Biochemist: A tryptophan on a loop stands out at this site, among hydrophobic strand residues and several aspartates. The target is a DUF6265 domain-containing protein from Sphingomonadales: MRLLPATLLLLATLAAGPATAQETRSAPPGHQPPPAQVAQLGWLAGSWVGEGIDGAPASETYSAPAGGIVAGHFVQTDGAGSVAFMEVVQIAQAGESLVYRLKHFGADLTGWEDKEQVVSFPLVAAEDGALYFDGLTLRRDGPDGLLSAVLVRGDDGTTQEYVFRYRRTAGG

The starting design is a 67-residue minibinder: PTIDASKMSIGDKIVMYVLISKLREKYGPNLDNVDDPDTEGLTEEELRVLKRYFPYWADVKKKFGNQ

This is the structural model for those sequences.
């Protein structure tokens, strides 16, 4: 029976959305983090706003580099102006390379991770205006744009890539 | 029945916090009396996570519904 095409064509036009390349990269086994310096991350400093999960507003904010770190935060809203969850972020000098660290919090600042635990993403590759951590990407998206992407794993072993396309906001 | 949120993956927690926020848009900030939530507007992944944890719905509302 070859009558799938009409139904498949409708599903293909709706379900065959853009075949875009994955934004995140994973470290191959035995990969050594490449050289990179926190002091070179001044381009990341500032506040970035855009659409996040399900099109609801999200934001990221990063400090200027100081003391071997960039500090920051992420906020995901529910589209009605309430916070769904947030993160506190650090990009740190890790020997000759970089690591991206975070903890997750609910809207009331109740933490998801235990006191001594952090989520860590070692650097896999650095390019001009792009940092590829193991499952997390930060890259320039034009002169005033930032792309942030993260790959997360669910309890059923499925993975989900979240892509955040931001514009720099005026300092507030 | 109760849920051990410390054993949920980060991915499932992200999805849970987002879907609970969508339900609060529909029903207001308190979900205590919502026993059969309307799933209109939830994504396929949100529906999967909701169904996975629905056996614990009373406890889910306590642990995630007031975040």
């Amino acid at each position: 029976m070859r009558l799938l095409p009409a139904t498949l064509l409708l599903l293909a036009t709706l379900a065959a959305g853009p075949a875009t390349a994955q934004e995140t990269r994973s470290a191959p086994p035995g990969h050594q983090p490449p050289p990179a310096q926190v002091a070179q991350l001044g381009w990341l400093a500032g506040s970035w706003v855009g659409e996040g999960i399900d099109g609801a507003p999200a934001s990221e904010t990063y400090s200027a580099p100081a003391g071997g770190i960039v500090a920051g935060h992420f906020v995901q809203t529910d589209g009605a102006g309430s916070v769904a969850f947030m993160e506190v972020v650090q990009i740190a000098q890790a020997g000759e390379s970089l690591v991206y660290r975070l903890k997750h919090f609910g809207a009331d600042l109740t933490g998801w991770e235990d006191k001594e635990q952090v989520v860590s993403f070692p650097l896999v590759a650095a390019e001009d205006g792009a940092l590829y951590f193991d499952g997390l990407t930060l890259r320039r998206d034009g002169p005033d744009g930032l792309l942030s992407a993260v790959l997360v794993r669910g309890d059923d072993g499925t993975t989900q890539e979240y892509v955040f396309r931001y514009r720099r906001t005026a300092g507030g | 029945p109760t849920i051990d949120a410390s054993k949920m993956s980060i991915g499932d927690k992200i999805v849970m916090y987002v879907l609970i926020s969508k339900l609060r848009e529909k029903y207001g900030p308190n979900l205590d009396n919502v026993d059969d939530p309307d799933t209109e507007g939830l994504t396929e992944e949100e529906l999967r996570v909701l169904k996975r944890y629905f056996p614990y719905w009373a406890d889910v509302k306590k642990k995630f519904g007031n975040q």

Structural biologist: All structures and outcomes here are computed, not measured. The binder's first helix lies against that tryptophan, Trp112, while the preceding loop and second helix reach the target's Asp155 and Asp156.

Biochemist: What does I10P do? Binder Ile10, starting the first helix, rests on target His104 and Val119.

Structural biologist: It comes out behind the start in the prediction. The mutant cannot be placed reliably; proline may lack the reach to cover that patch.

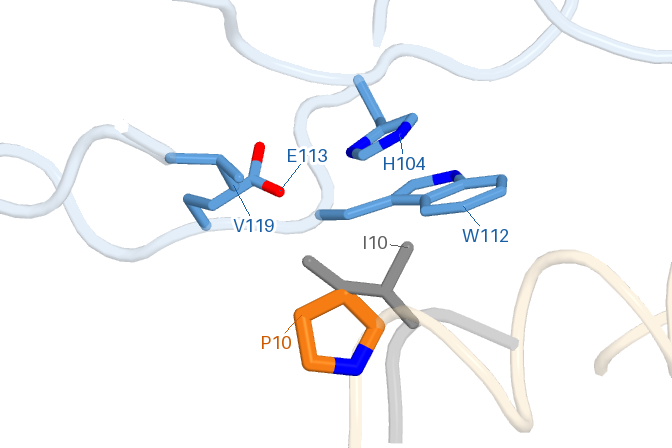
I10P near target His104, Trp112 and Val119, with the old side chain gray, the new orange and target residues blue. Only one of the repeated predictions is pictured each time, with dashes for its possible hydrogen bonds; the text follows the consensus of the predictions, so the two can differ.

Biochemist: And K13M? Lys13, on the same helix, lies against target Trp112.

Structural biologist: That is a predicted gain, and becomes the running best. Met13 touches both target Trp112 and His104, and neighboring contacts rearrange. An uncharged, flexible chain probably suits those rings better.

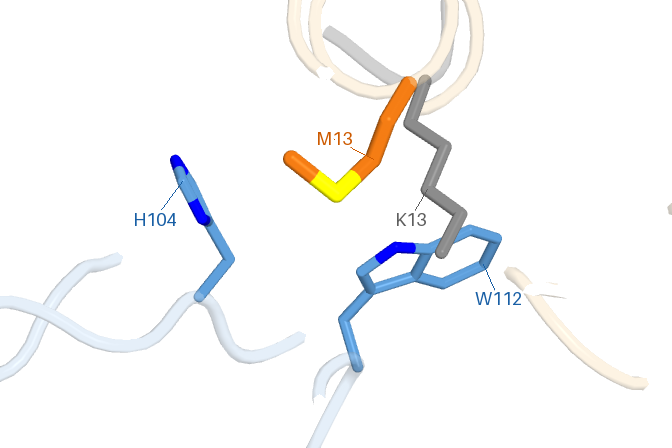
K13M beside target His104 and Trp112.

Biochemist: What about S21K? Further along that helix, Ser21 hydrogen-bonds to target Asp78 and touches Ala84.

Structural biologist: It is predicted to bind far worse, with no dependable pose. Lysine could complement the aspartate's charge, but may simply not fit.

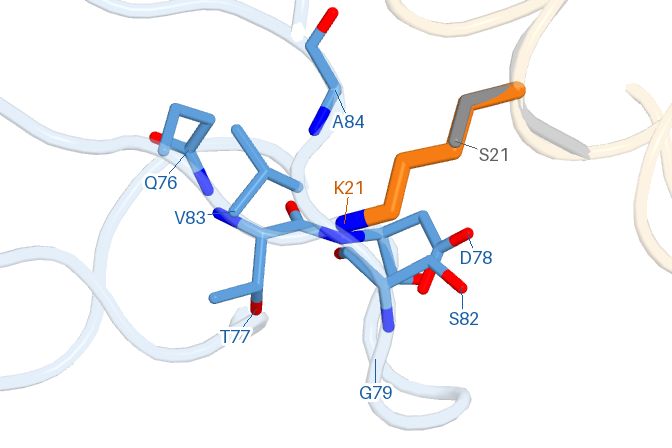
S21K laid onto the earlier design's pose, near target Asp78, Ser82 and Ala84.

Biochemist: N30D changes a binder loop residue with no lasting target contact. Does it matter?

Structural biologist: The prediction is about level, so the edit is not kept. The aspartate finds no steady partner either.

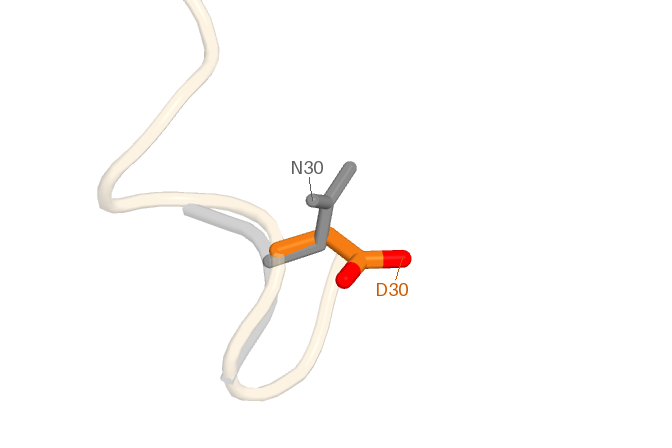
N30D, with no target residue close enough to draw.

Biochemist: How about S21V, at the serine that bonds to target Asp78?

Structural biologist: A large predicted loss, and the placement is uncertain. Valine is branched and lacks the hydroxyl; together with lysine, it suggests a tight spot suited to a small hydrogen-bond donor.

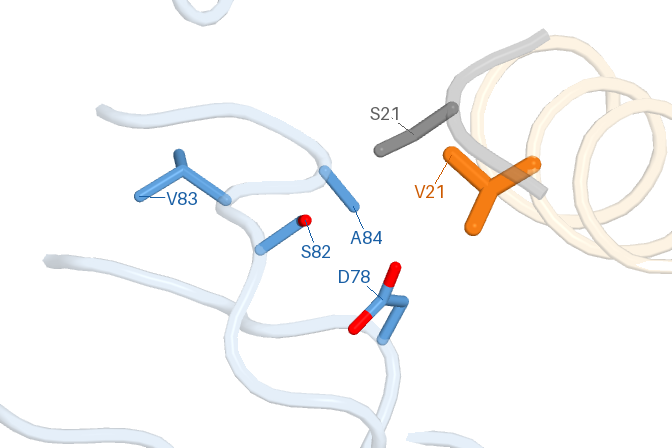
S21V near target Asp78 and Ala84.

Biochemist: And V15M? Val15, in the binder's first helix, only grazes target Tyr162.

Structural biologist: This mutant falls behind in the prediction. Methionine does settle against Tyr162, but binder Ala5 and Met8 leave target Trp112 as other contacts form. The added bulk may shift the helix.

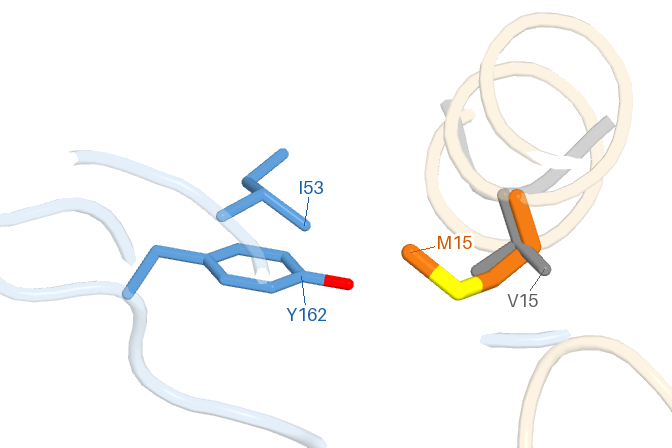
V15M beside target Ile53 and Tyr162.

Biochemist: What of Y17K? Tyr17, midway along that helix, covers target Phe85 and Gly106.

Structural biologist: The predicted loss is large. Lysine lies against target Trp112 instead, and probably cannot replace a broad ring on that nonpolar surface.

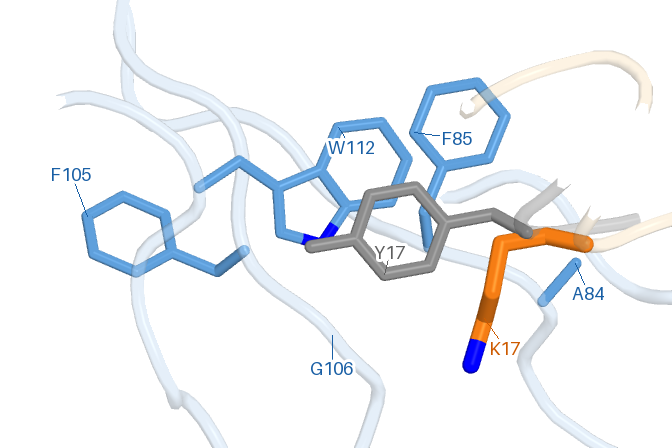
Y17K among target Phe85, Gly106 and Trp112.

Biochemist: In the binder's second helix, Glu46 sits near target Asp54. How does E46N fare?

Structural biologist: It comes out ahead in the prediction and joins K13M in the running best. Asn46 hydrogen-bonds to Asp54, so a repulsion between acids likely gives way to an attraction.

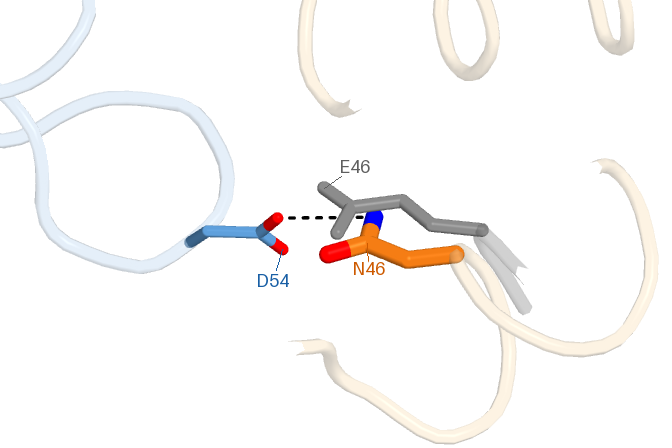
E46N beside target Asp54.

Biochemist: And E25A? Glu25, on the binder's first helix, presses against target Asp78 and Ala80.

Structural biologist: It is predicted to bind better and is carried forward too. Alanine hardly reaches Ala80, while binder Val18 picks up target Phe85. Removing a negative charge beside Asp78 is the likely benefit.

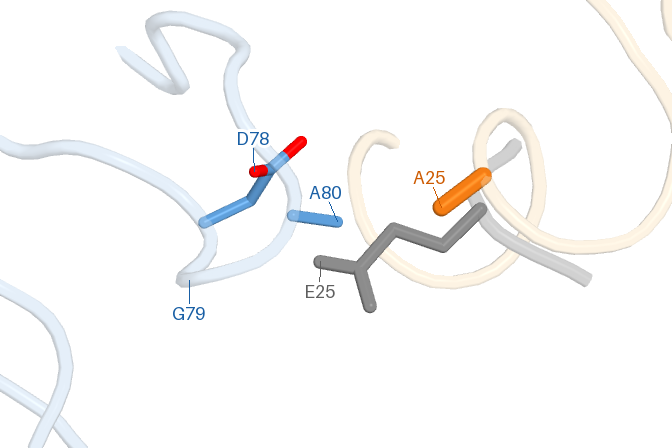
E25A near target Asp78 and Ala80.

Biochemist: What happens with S9Y? Binder Ser9, just before the first helix, hydrogen-bonds to target Asp155 and the backbone of Arg153.

Structural biologist: A predicted loss. Tyrosine still lies along that stretch, but the hydrogen bonds vanish, and extra surface apparently does not compensate.

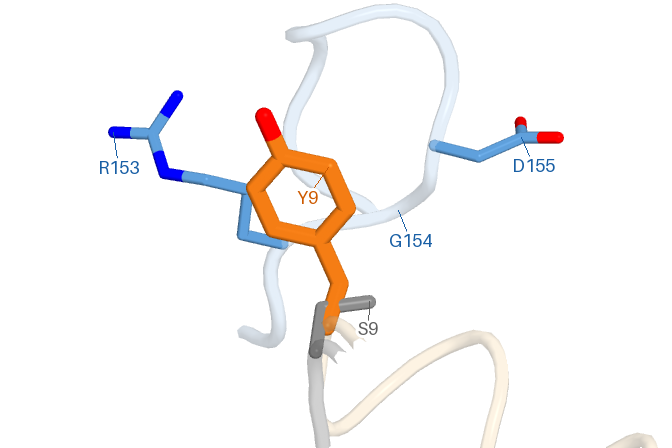
S9Y alongside target Arg153, Gly154 and Asp155.

Biochemist: And Y17A? In the running best, binder Tyr17 touches target Ala84, Phe85 and Gly106 and hydrogen-bonds to Trp112.

Structural biologist: It is predicted to bind worse. Alanine retains contact with Phe85 and Trp112 but loses the rest, including the hydrogen bond. Both replacements point to the value of the ring.

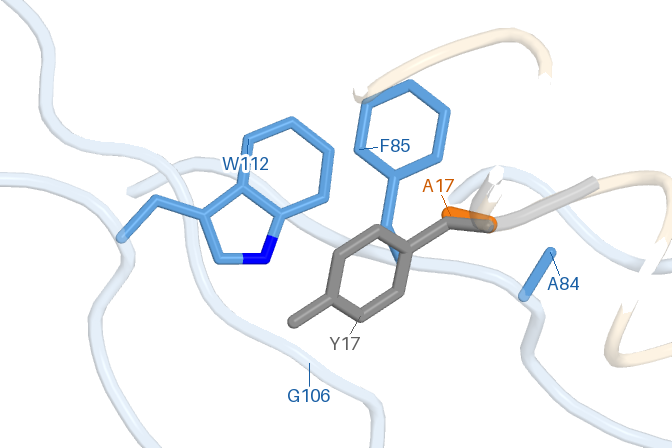
Y17A among target Ala84, Phe85, Gly106 and Trp112.

Biochemist: What about K7Y? Lys7, in the binder's opening loop, just brushes target Asp155.

Structural biologist: It comes out behind in the prediction. Tyrosine is equally peripheral, and binder Arg52 loses its salt bridge to Asp155. Losing positive charge near an acidic loop may matter, but the contacts give no clear explanation.

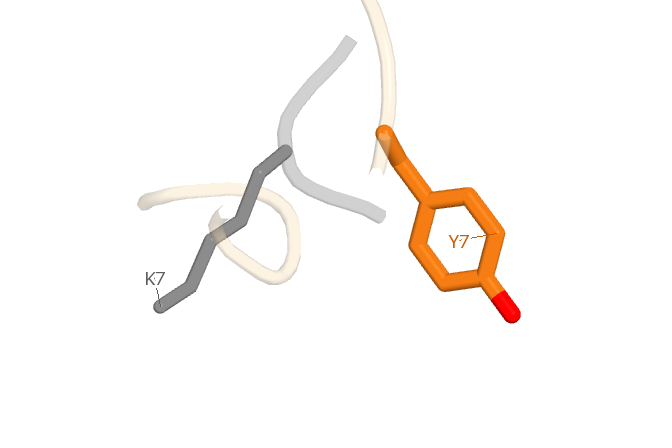
K7Y, with no target residue close enough to draw.

Biochemist: Does I10M change things, where binder Ile10 meets target His104 and Val119?

Structural biologist: Predicted binding is about the same, so isoleucine stays. Methionine holds only His104, yet a sizeable hydrophobic chain seems to serve where proline does not.

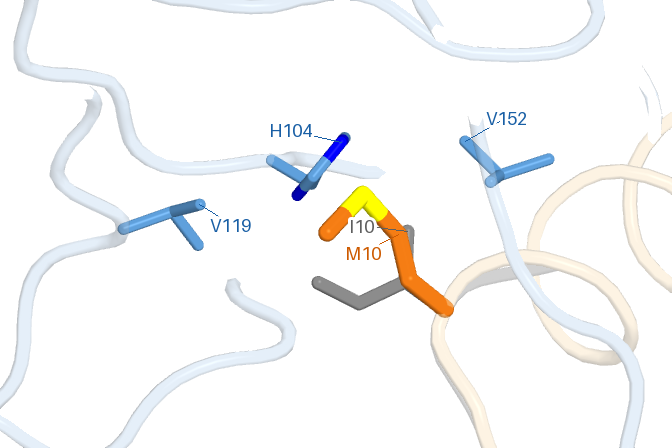
I10M near target His104, Val119 and Val152.

Biochemist: And R48M? Arg48, on the binder's second helix, forms a salt bridge with target Asp156.

Structural biologist: The prediction hardly moves, and arginine stays. Methionine only skims Asp156, but binder Arg52 switches over from target Asp155 to bridge it, which may compensate.

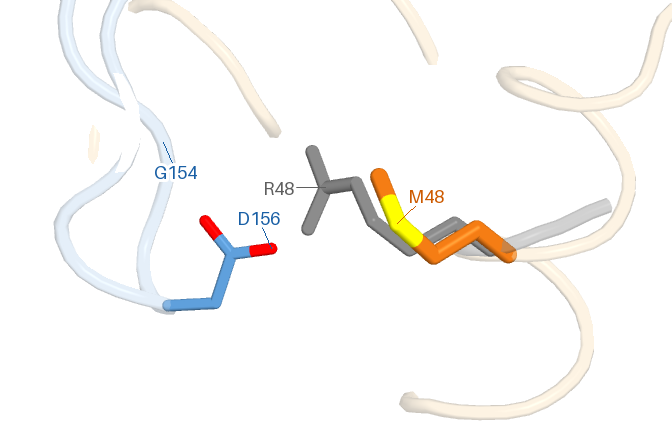
R48M near target Gly154 and Asp156.

Biochemist: How does M8R do? Met8, in the binder's opening loop, scarcely reaches target Asp155.

Structural biologist: It brings a predicted loss. Arg8 gains a salt bridge to Asp155, but binder Arg48 loses its own to target Asp156. The arginines may compete around one acidic loop.

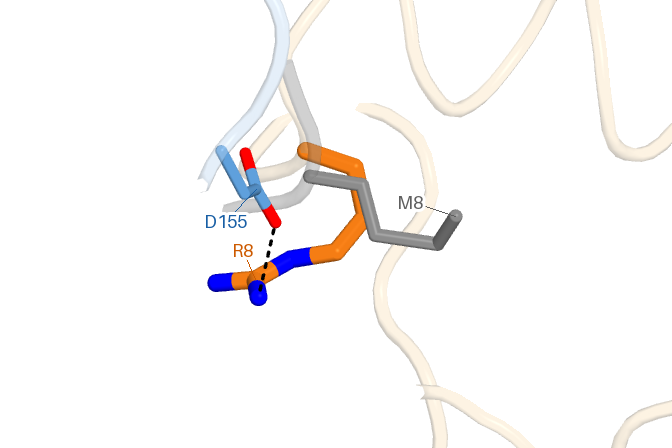
M8R beside target Asp155.

Biochemist: And E45Q? Glu45, in the binder's second helix, lightly touches target Gln160.

Structural biologist: It roughly ties in the prediction and is not adopted. Glutamine rests against Gln160 and hydrogen-bonds to target Tyr162, perhaps offset by contacts that binder Arg48 and Arg52 lose.

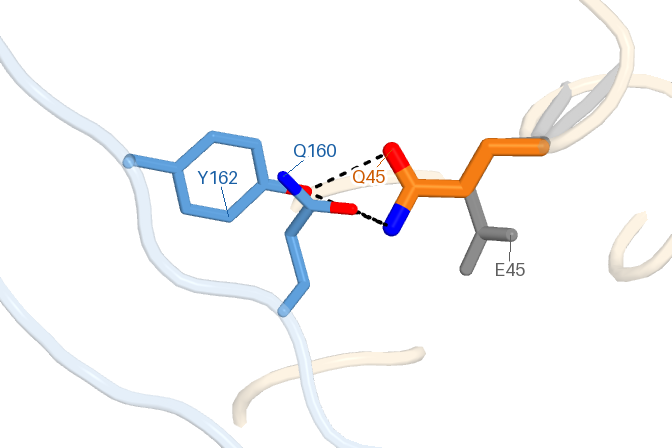
E45Q beside target Gln160 and Tyr162.

Biochemist: What about M13Q, where binder Met13 leans on target Trp112?

Structural biologist: That mutant is predicted to bind worse. Glutamine still reaches the ring but, like the original lysine, has a polar tip that probably suits it less well.

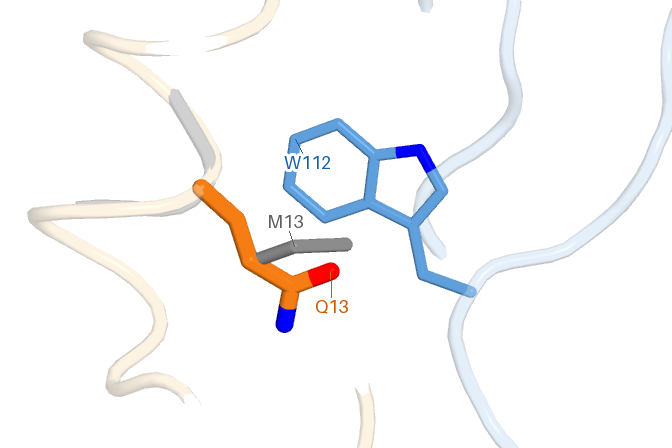
M13Q beside target Trp112.

Biochemist: Which design is best overall?

Structural biologist: The one carrying K13M, E46N and E25A, which comes out far ahead of the start in the prediction and has a confidently modelled interface: PTIDASKMSIGDMIVMYVLISKLRAKYGPNLDNVDDPDTEGLTEENLRVLKRYFPYWADVKKKFGNQ

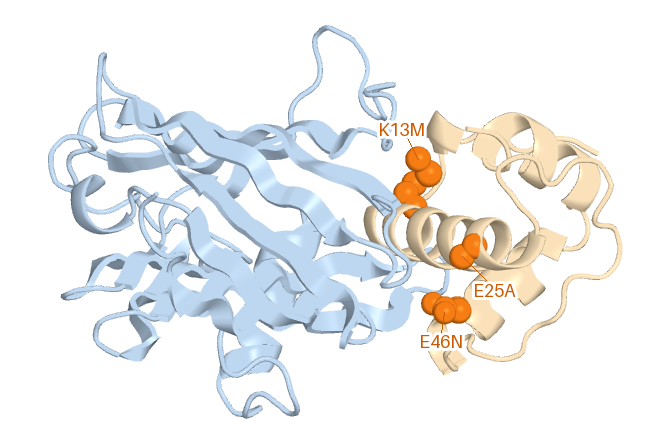
The final complex, with the target pale blue, the binder pale orange and the K13M, E25A and E46N side chains as orange spheres.

Biochemist: So what does this target want from a binder?

Structural biologist: The predictions favor a hydrophobic helix face over the target's His104, Trp112 and Phe85: isoleucine or methionine at binder position 10, methionine at 13 and tyrosine at 17. Binder Ile14 shares that face but is untested. On either side they favor small hydrogen-bonding residues, binder Ser9 against target Arg153 and Asp155, and binder Ser21 against target Asp78.

They also favor removing acids that face target Asp78 and Asp54, with alanine at binder position 25 and asparagine at 46. They disfavor proline at 10, polar tips at 13, losing the ring at 17, and the bulkier replacements tried at 9, 15 and 21. A new salt bridge or hydrogen bond, as at 8 or 45, need not bring a predicted gain when contacts elsewhere give way.